Scientist: How does a nanobody recognize a surface where charged side chains sit among aromatic rings and a proline? That is the problem posed by this XRE family transcriptional regulator from unclassified Caudoviricetes.

The target, possibly one domain of the protein, is: MKLMSVGELLKDGYLEPSGMSLNELASKLEVSPSSLSRVITGKSVLTVEMAIKLESVWPRKAYTWLHHQLKHQLQEVGYYD

The starting nanobody is: QVQLVESGGGLVQAGDSLRLSCAASGRSFEDYDMGWFRQAPGKERERVASISDDGFDTDYADSVKGRFTISRDNAKRTLYLQMNTLKPEDTAVYYCAASSEFSGLYWGQGTQVTVSS

Colleague: The site includes a target loop, Trp58, Pro59, Arg60 and Lys61, and helical residues such as Tyr14, Glu55 and Thr64. Numbering is sequential along each chain, with no antibody scheme. Every structure and binding effect here is computed, not measured.

Scientist: What does S100L, in CDR3, do to binding?

Colleague: It is predicted to impair binding severely. The backbone of Ser100 hydrogen-bonds to the target's Tyr14 and Arg60, and the variant has no reliable pose. Leucine has the same backbone groups, so perhaps its bulk keeps them from reaching.

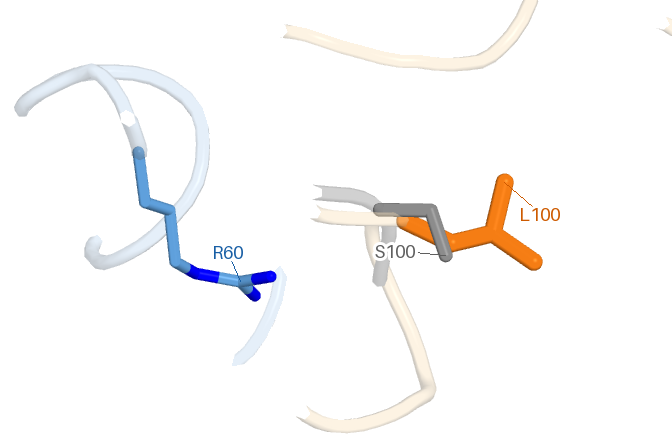
S100L is shown beside target Arg60, with the old side chain gray, the new one orange and target residues blue. The close-ups each come from a single predicted structure, whose polar contacts are dashed; the description keeps to bonds found in a majority of the models.

Scientist: Is D33N, in CDR1, an improvement?

Colleague: No, a large predicted regression. Asp33 lies against the target's Arg60 and Lys61, hydrogen-bonding to the Lys61 backbone and to Thr64. Asparagine is nearly the same size yet yields no convincing complex, suggesting that this basic patch needs the carboxylate.

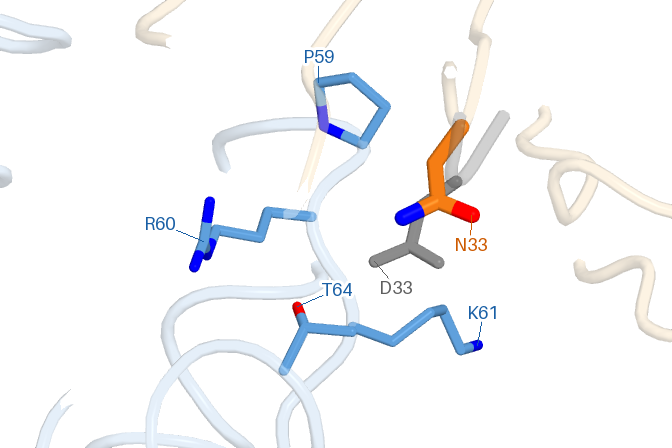
D33N is shown with target Pro59, Arg60, Lys61 and Thr64.

Scientist: What happens to affinity with E101S, in CDR3?

Colleague: Predicted affinity holds steady. Glu101 has a hydrogen bond to the target's His68 and a salt bridge to Lys71, while serine instead bonds through its backbone to Arg60. Either that compensates or the original contacts contribute little. We keep the starting design.

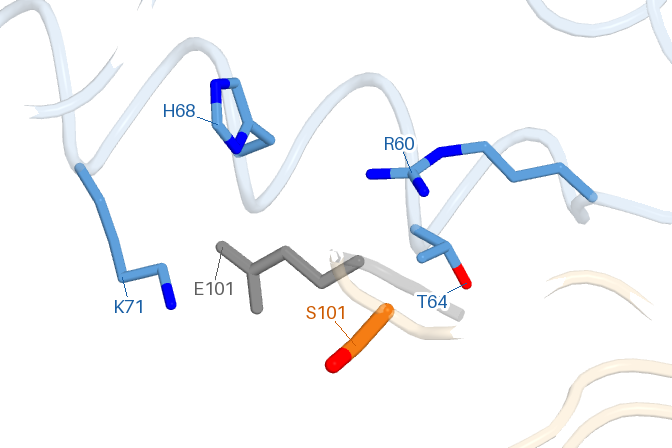
E101S is shown with target Arg60, Thr64, His68 and Lys71.

Scientist: With S52R and D53H together in CDR2, how would the binder fare?

Colleague: Likely far better, and this becomes the working design. Ser52 only grazes the target's Lys61, whereas arginine's long side chain lies against Lys61 and Tyr63. Asp53 has no steady contact, and histidine just brushes Thr64. The added packing may explain the gain, but neither replacement can take the credit alone.

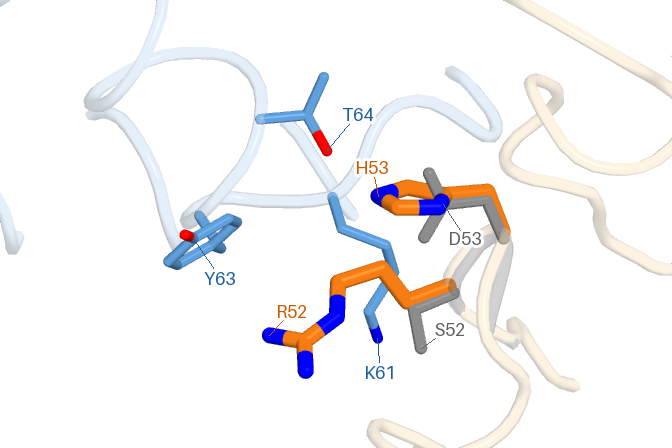
S52R and D53H are shown with target Lys61, Tyr63 and Thr64.

Scientist: Would D33Y with D57W, in CDR1 and CDR2, hurt the binder's grip?

Colleague: Yes, the prediction is much weaker binding, with no dependable pose. Both aspartates contact the target's Lys61, Asp33 by a backbone hydrogen bond and Asp57 by a salt bridge. Large neutral rings probably suit that spot poorly, though this variant cannot apportion the loss.

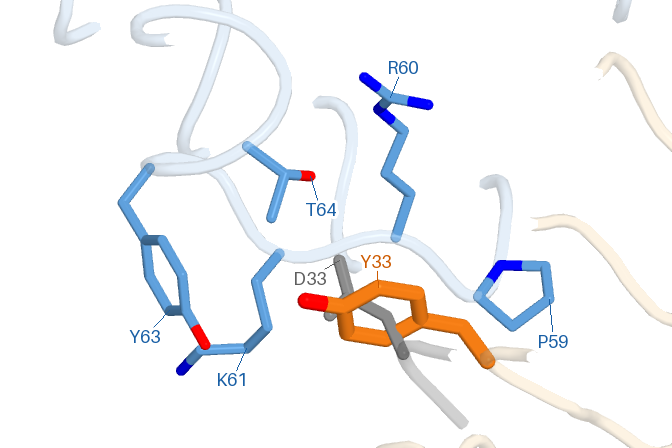
D33Y is shown with target Pro59, Arg60, Lys61, Tyr63 and Thr64.

Scientist: Would L105D, in CDR3, make a stronger or weaker candidate?

Colleague: Neither; it is predicted to be equivalent, so leucine stays. Leu105 rests on the target's Tyr14, Trp58 and Pro59, and aspartate keeps only Trp58. The contacts don't explain why that costs so little.

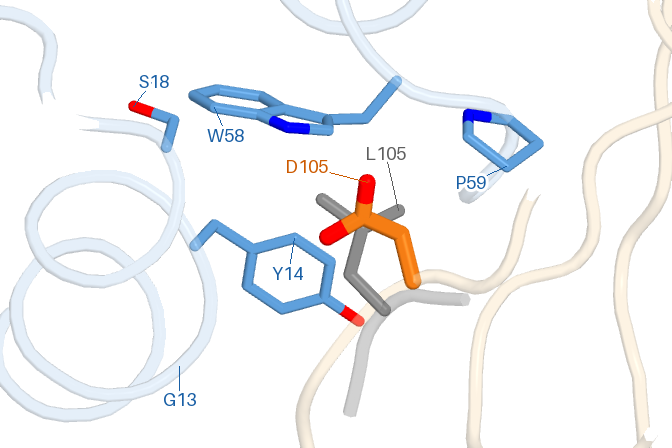
L105D is shown with target Gly13, Tyr14, Ser18, Trp58 and Pro59.

Scientist: What does S50A, in CDR2, do to binding?

Colleague: It sharply impairs predicted binding. Ser50 sits against the target's Lys61 and hydrogen-bonds to it, while alanine only skims Lys61 and Pro59. Binder Arg47 also loses a salt bridge to target Glu55. Binder Asp59 gains one to Lys61, and Ser100 a backbone hydrogen bond to Tyr14, but these apparently cannot make up for the hydroxyl.

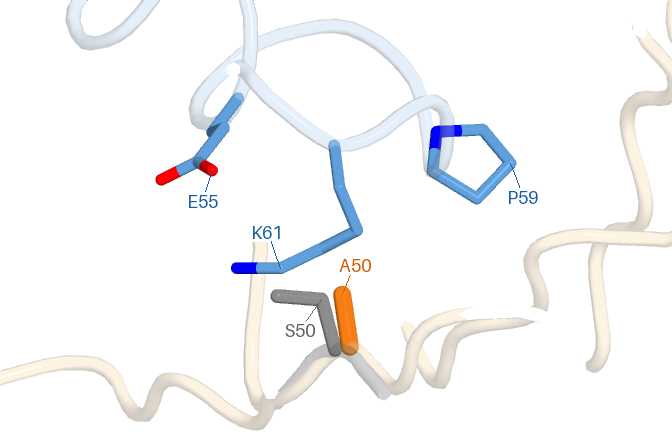
S50A is shown with target Glu55, Pro59 and Lys61.

Scientist: Does G35A, in CDR1, improve binding?

Colleague: Yes, a predicted improvement, and it joins the working design. Glycine scarcely reaches the target's Pro59, whereas alanine's methyl group rests against the ring, plausibly filling a small nonpolar gap. Binder Phe37 also gains contact with target Ser56, although binder Arg47 comes near the like-charged Lys61.

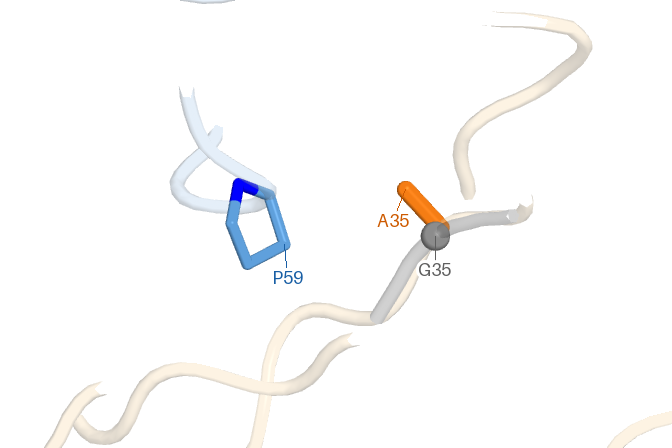
G35A is shown with target Pro59.

Scientist: What happens to affinity with S50E?

Colleague: Predicted affinity falls steeply, and no credible pose remains. Glutamate could in principle pair with the target's Lys61, but it is longer than serine and adds charge near target Glu55. Taken with the alanine result, this suggests that the position needs a small hydrogen-bonding group.

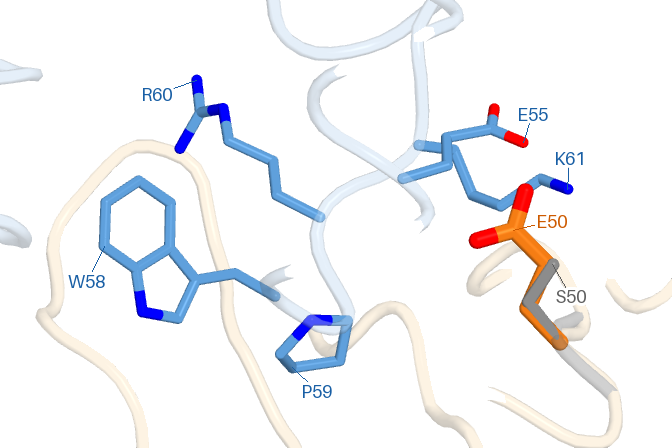
S50E, laid onto the earlier design's pose, is shown with target Glu55, Trp58, Pro59, Arg60 and Lys61.

Scientist: How would the binder fare with M34F in CDR1 and S99V in CDR3?

Colleague: Likely far worse, as the model finds no settled complex. Met34 hardly contacts the target's Pro59, while Ser99 hydrogen-bonds to Tyr14 and lies against it and Arg60. Valine cannot make that side-chain bond, and phenylalanine might disturb the nanobody's core. Either could be responsible.

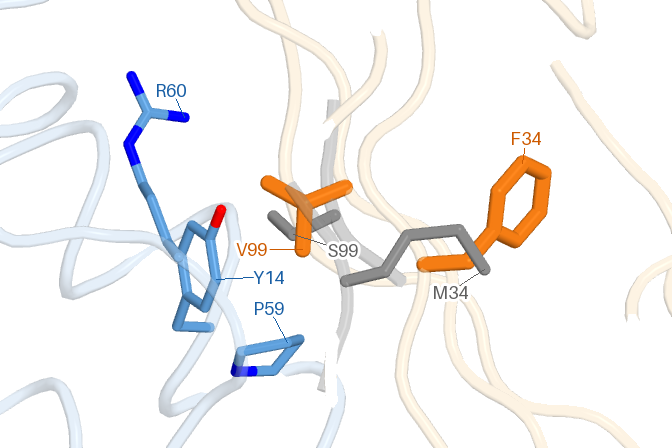
S99V and M34F are shown with target Tyr14, Pro59 and Arg60.

Scientist: Would D33W hurt the grip?

Colleague: Yes, it is expected to weaken binding greatly, leaving no reliable pose. Tryptophan removes the carboxylate that bonds to the target's Thr64 and Lys61 backbone. Crowding may contribute, but asparagine's result suggests that losing the acid is enough.

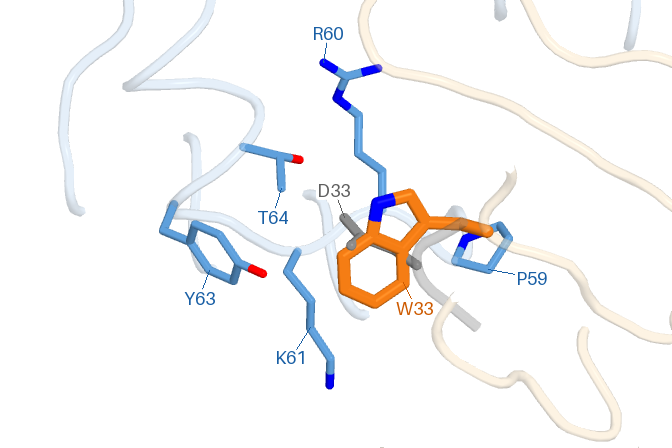
D33W is shown with target Pro59, Arg60, Lys61, Tyr63 and Thr64.

Scientist: Is D57W alone a stronger or weaker candidate?

Colleague: Much weaker, the predictions say, with no convincing complex. Asp57 sits near the target's like-charged Glu55 but forms a salt bridge with Lys61. Any relief from repulsion seems outweighed by the lost bridge or the ring's bulk.

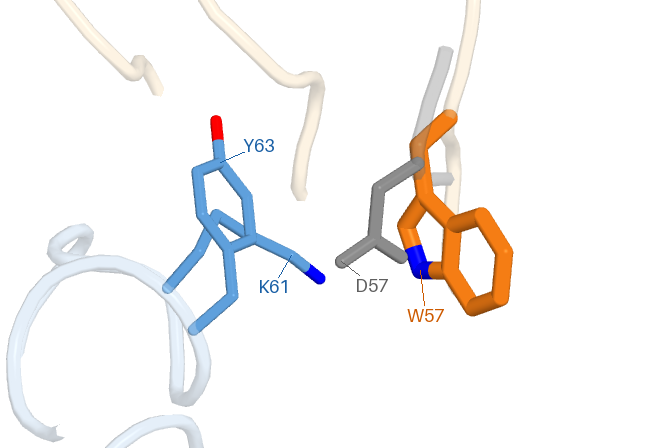
D57W is shown with target Lys61 and Tyr63.

Scientist: What does D33N do in the current working design?

Colleague: It again impairs predicted binding severely, and the pose is uncertain. Asp33 still bonds to the target's Thr64 and Lys61 backbone. An amide swaps an acceptor oxygen for a donor and drops the charge, and the gains elsewhere apparently cannot cover that.

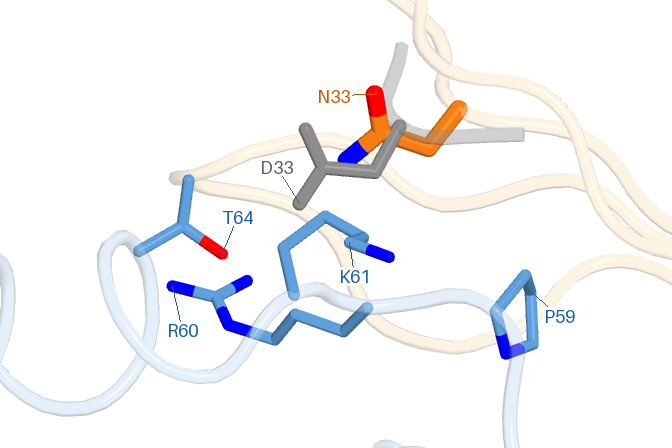
D33N is shown with target Pro59, Arg60, Lys61 and Thr64.

Scientist: Is S103G, in CDR3, an improvement?

Colleague: Yes, binding is predicted to improve, so the working design takes it. Serine lightly touches the target's Leu9 and Tyr14, and glycine also brushes Gly13 and Arg60. Such faint contacts explain little, though glycine may let the loop settle closer.

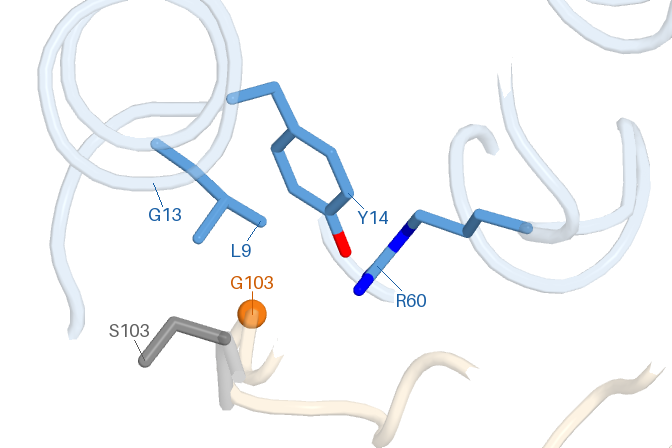
S103G is shown with target Leu9, Gly13, Tyr14 and Arg60.

Scientist: What happens to affinity with L105F?

Colleague: Computed affinity holds steady, and we keep leucine. Phenylalanine retains the target's Trp58 and trades Pro59 for Tyr14, Pro17 and Ser18. Binder Gly104 gains a backbone hydrogen bond with target Gly13, and binder Arg47 settles against Glu55. More contact brings no clear benefit, so, as with aspartate, the position seems tolerant.

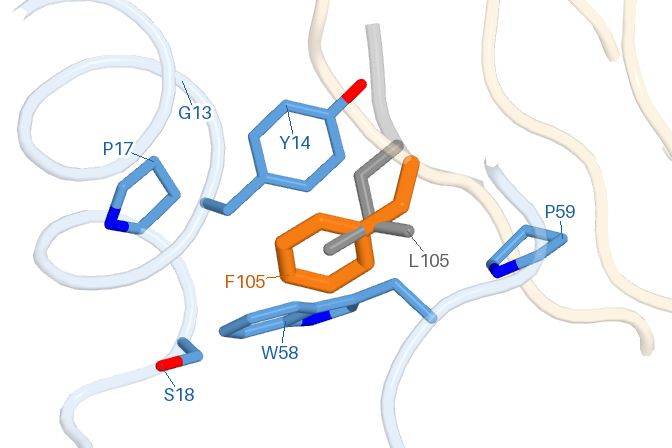
L105F is shown with target Gly13, Tyr14, Pro17, Ser18, Trp58 and Pro59.

Scientist: How would the binder fare with S99L?

Colleague: Likely far worse, with no dependable pose. Ser99 hydrogen-bonds to the target's Tyr14 and nestles against Arg60. Leucine, like the earlier valine, is larger and lacks a hydroxyl, so a small polar residue appears to fit best.

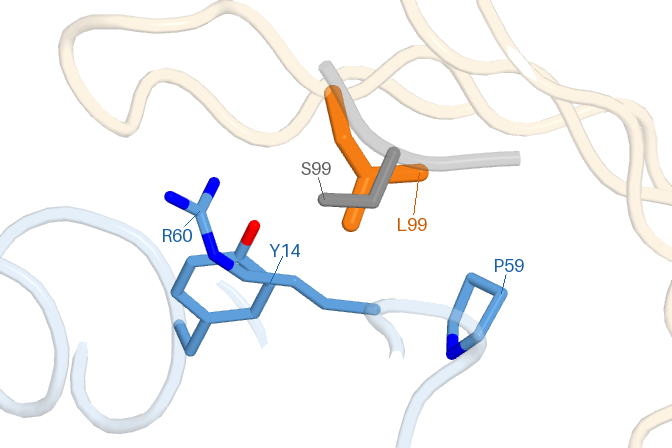
S99L is shown with target Tyr14, Pro59 and Arg60.

Scientist: Would R52K hurt the grip?

Colleague: Yes, it is predicted to weaken binding. Lysine keeps the charge and still lies against the target's Lys61 and Tyr63, but binder Arg47 loses its salt bridge to Glu55. Arginine's flat guanidinium group may suit the tyrosine ring better, though the local contacts don't show why.

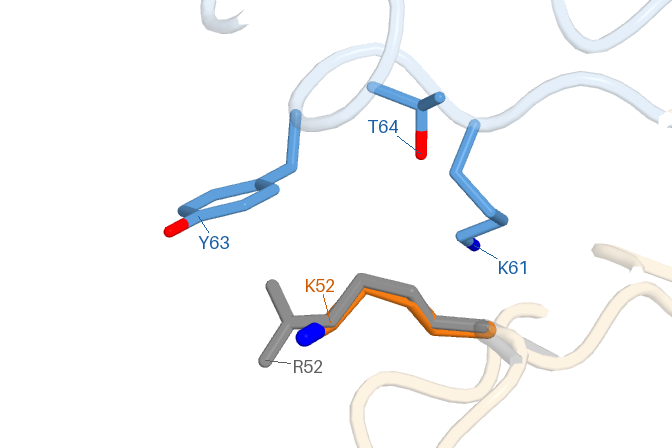
R52K is shown with target Lys61, Tyr63 and Thr64.

Scientist: Would D59N in CDR2 with A97Q in CDR3 be stronger or weaker?

Colleague: Far weaker, it seems from the model, which gives no credible pose. Neutralizing binder Asp59 should ease repulsion from target Glu55, but Ala97 sits against target Pro59, where glutamine may not fit. The two effects cannot be separated.

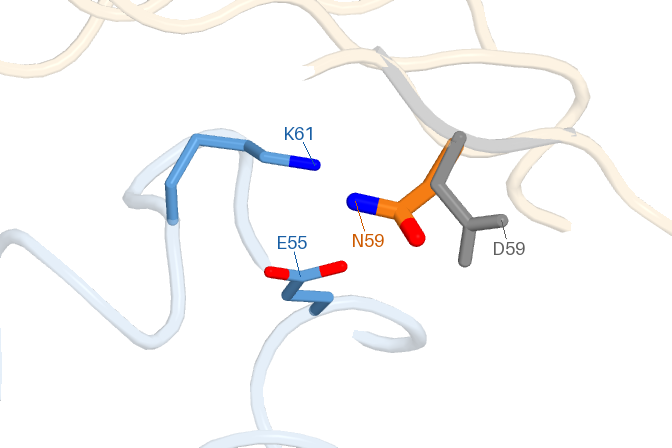
D59N, laid onto the earlier design's pose, is shown with target Glu55 and Lys61.

Scientist: Which design is best overall?

Colleague: The one carrying G35A, S52R, D53H and S103G. It is predicted to bind far better than the start, with a confidently modeled interface.

Its sequence is: QVQLVESGGGLVQAGDSLRLSCAASGRSFEDYDMAWFRQAPGKERERVASIRHDGFDTDYADSVKGRFTISRDNAKRTLYLQMNTLKPEDTAVYYCAASSEFGGLYWGQGTQVTVSS

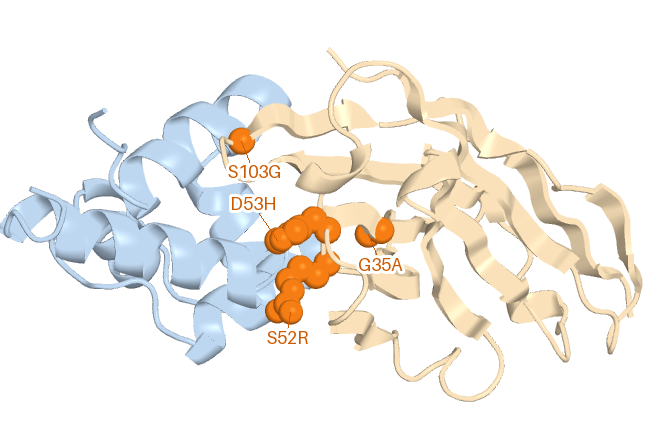
The whole final complex is shown with the target pale blue, the binder pale orange and side chains that differ from the start as orange spheres.

Scientist: So what does this target want from a binder?

Colleague: The predictions favor a close fit around its Trp58 to Lys61 loop. Around target Lys61, that means the binder's acidic Asp33 and Asp57, the small hydroxyl of Ser50, and arginine rather than lysine at 52, reaching Tyr63. Target Pro59 is met by the binder's small, nonpolar Ala35 and Ala97. Against target Tyr14 and Arg60, the predictions favor compact CDR3 residues: Ser99, Ser100 and Gly103.

The binder's framework adds Phe37 against target Trp58, with salt bridges from Glu44 to Lys28 and Arg47 to Glu55, though no variant probes these directly. Binder positions 101 and 105 tolerate the replacements tried. The changes to avoid are removing the acid at 33, replacing Ser50, and putting bulky hydrophobic groups at 33, 57, 99 or 100.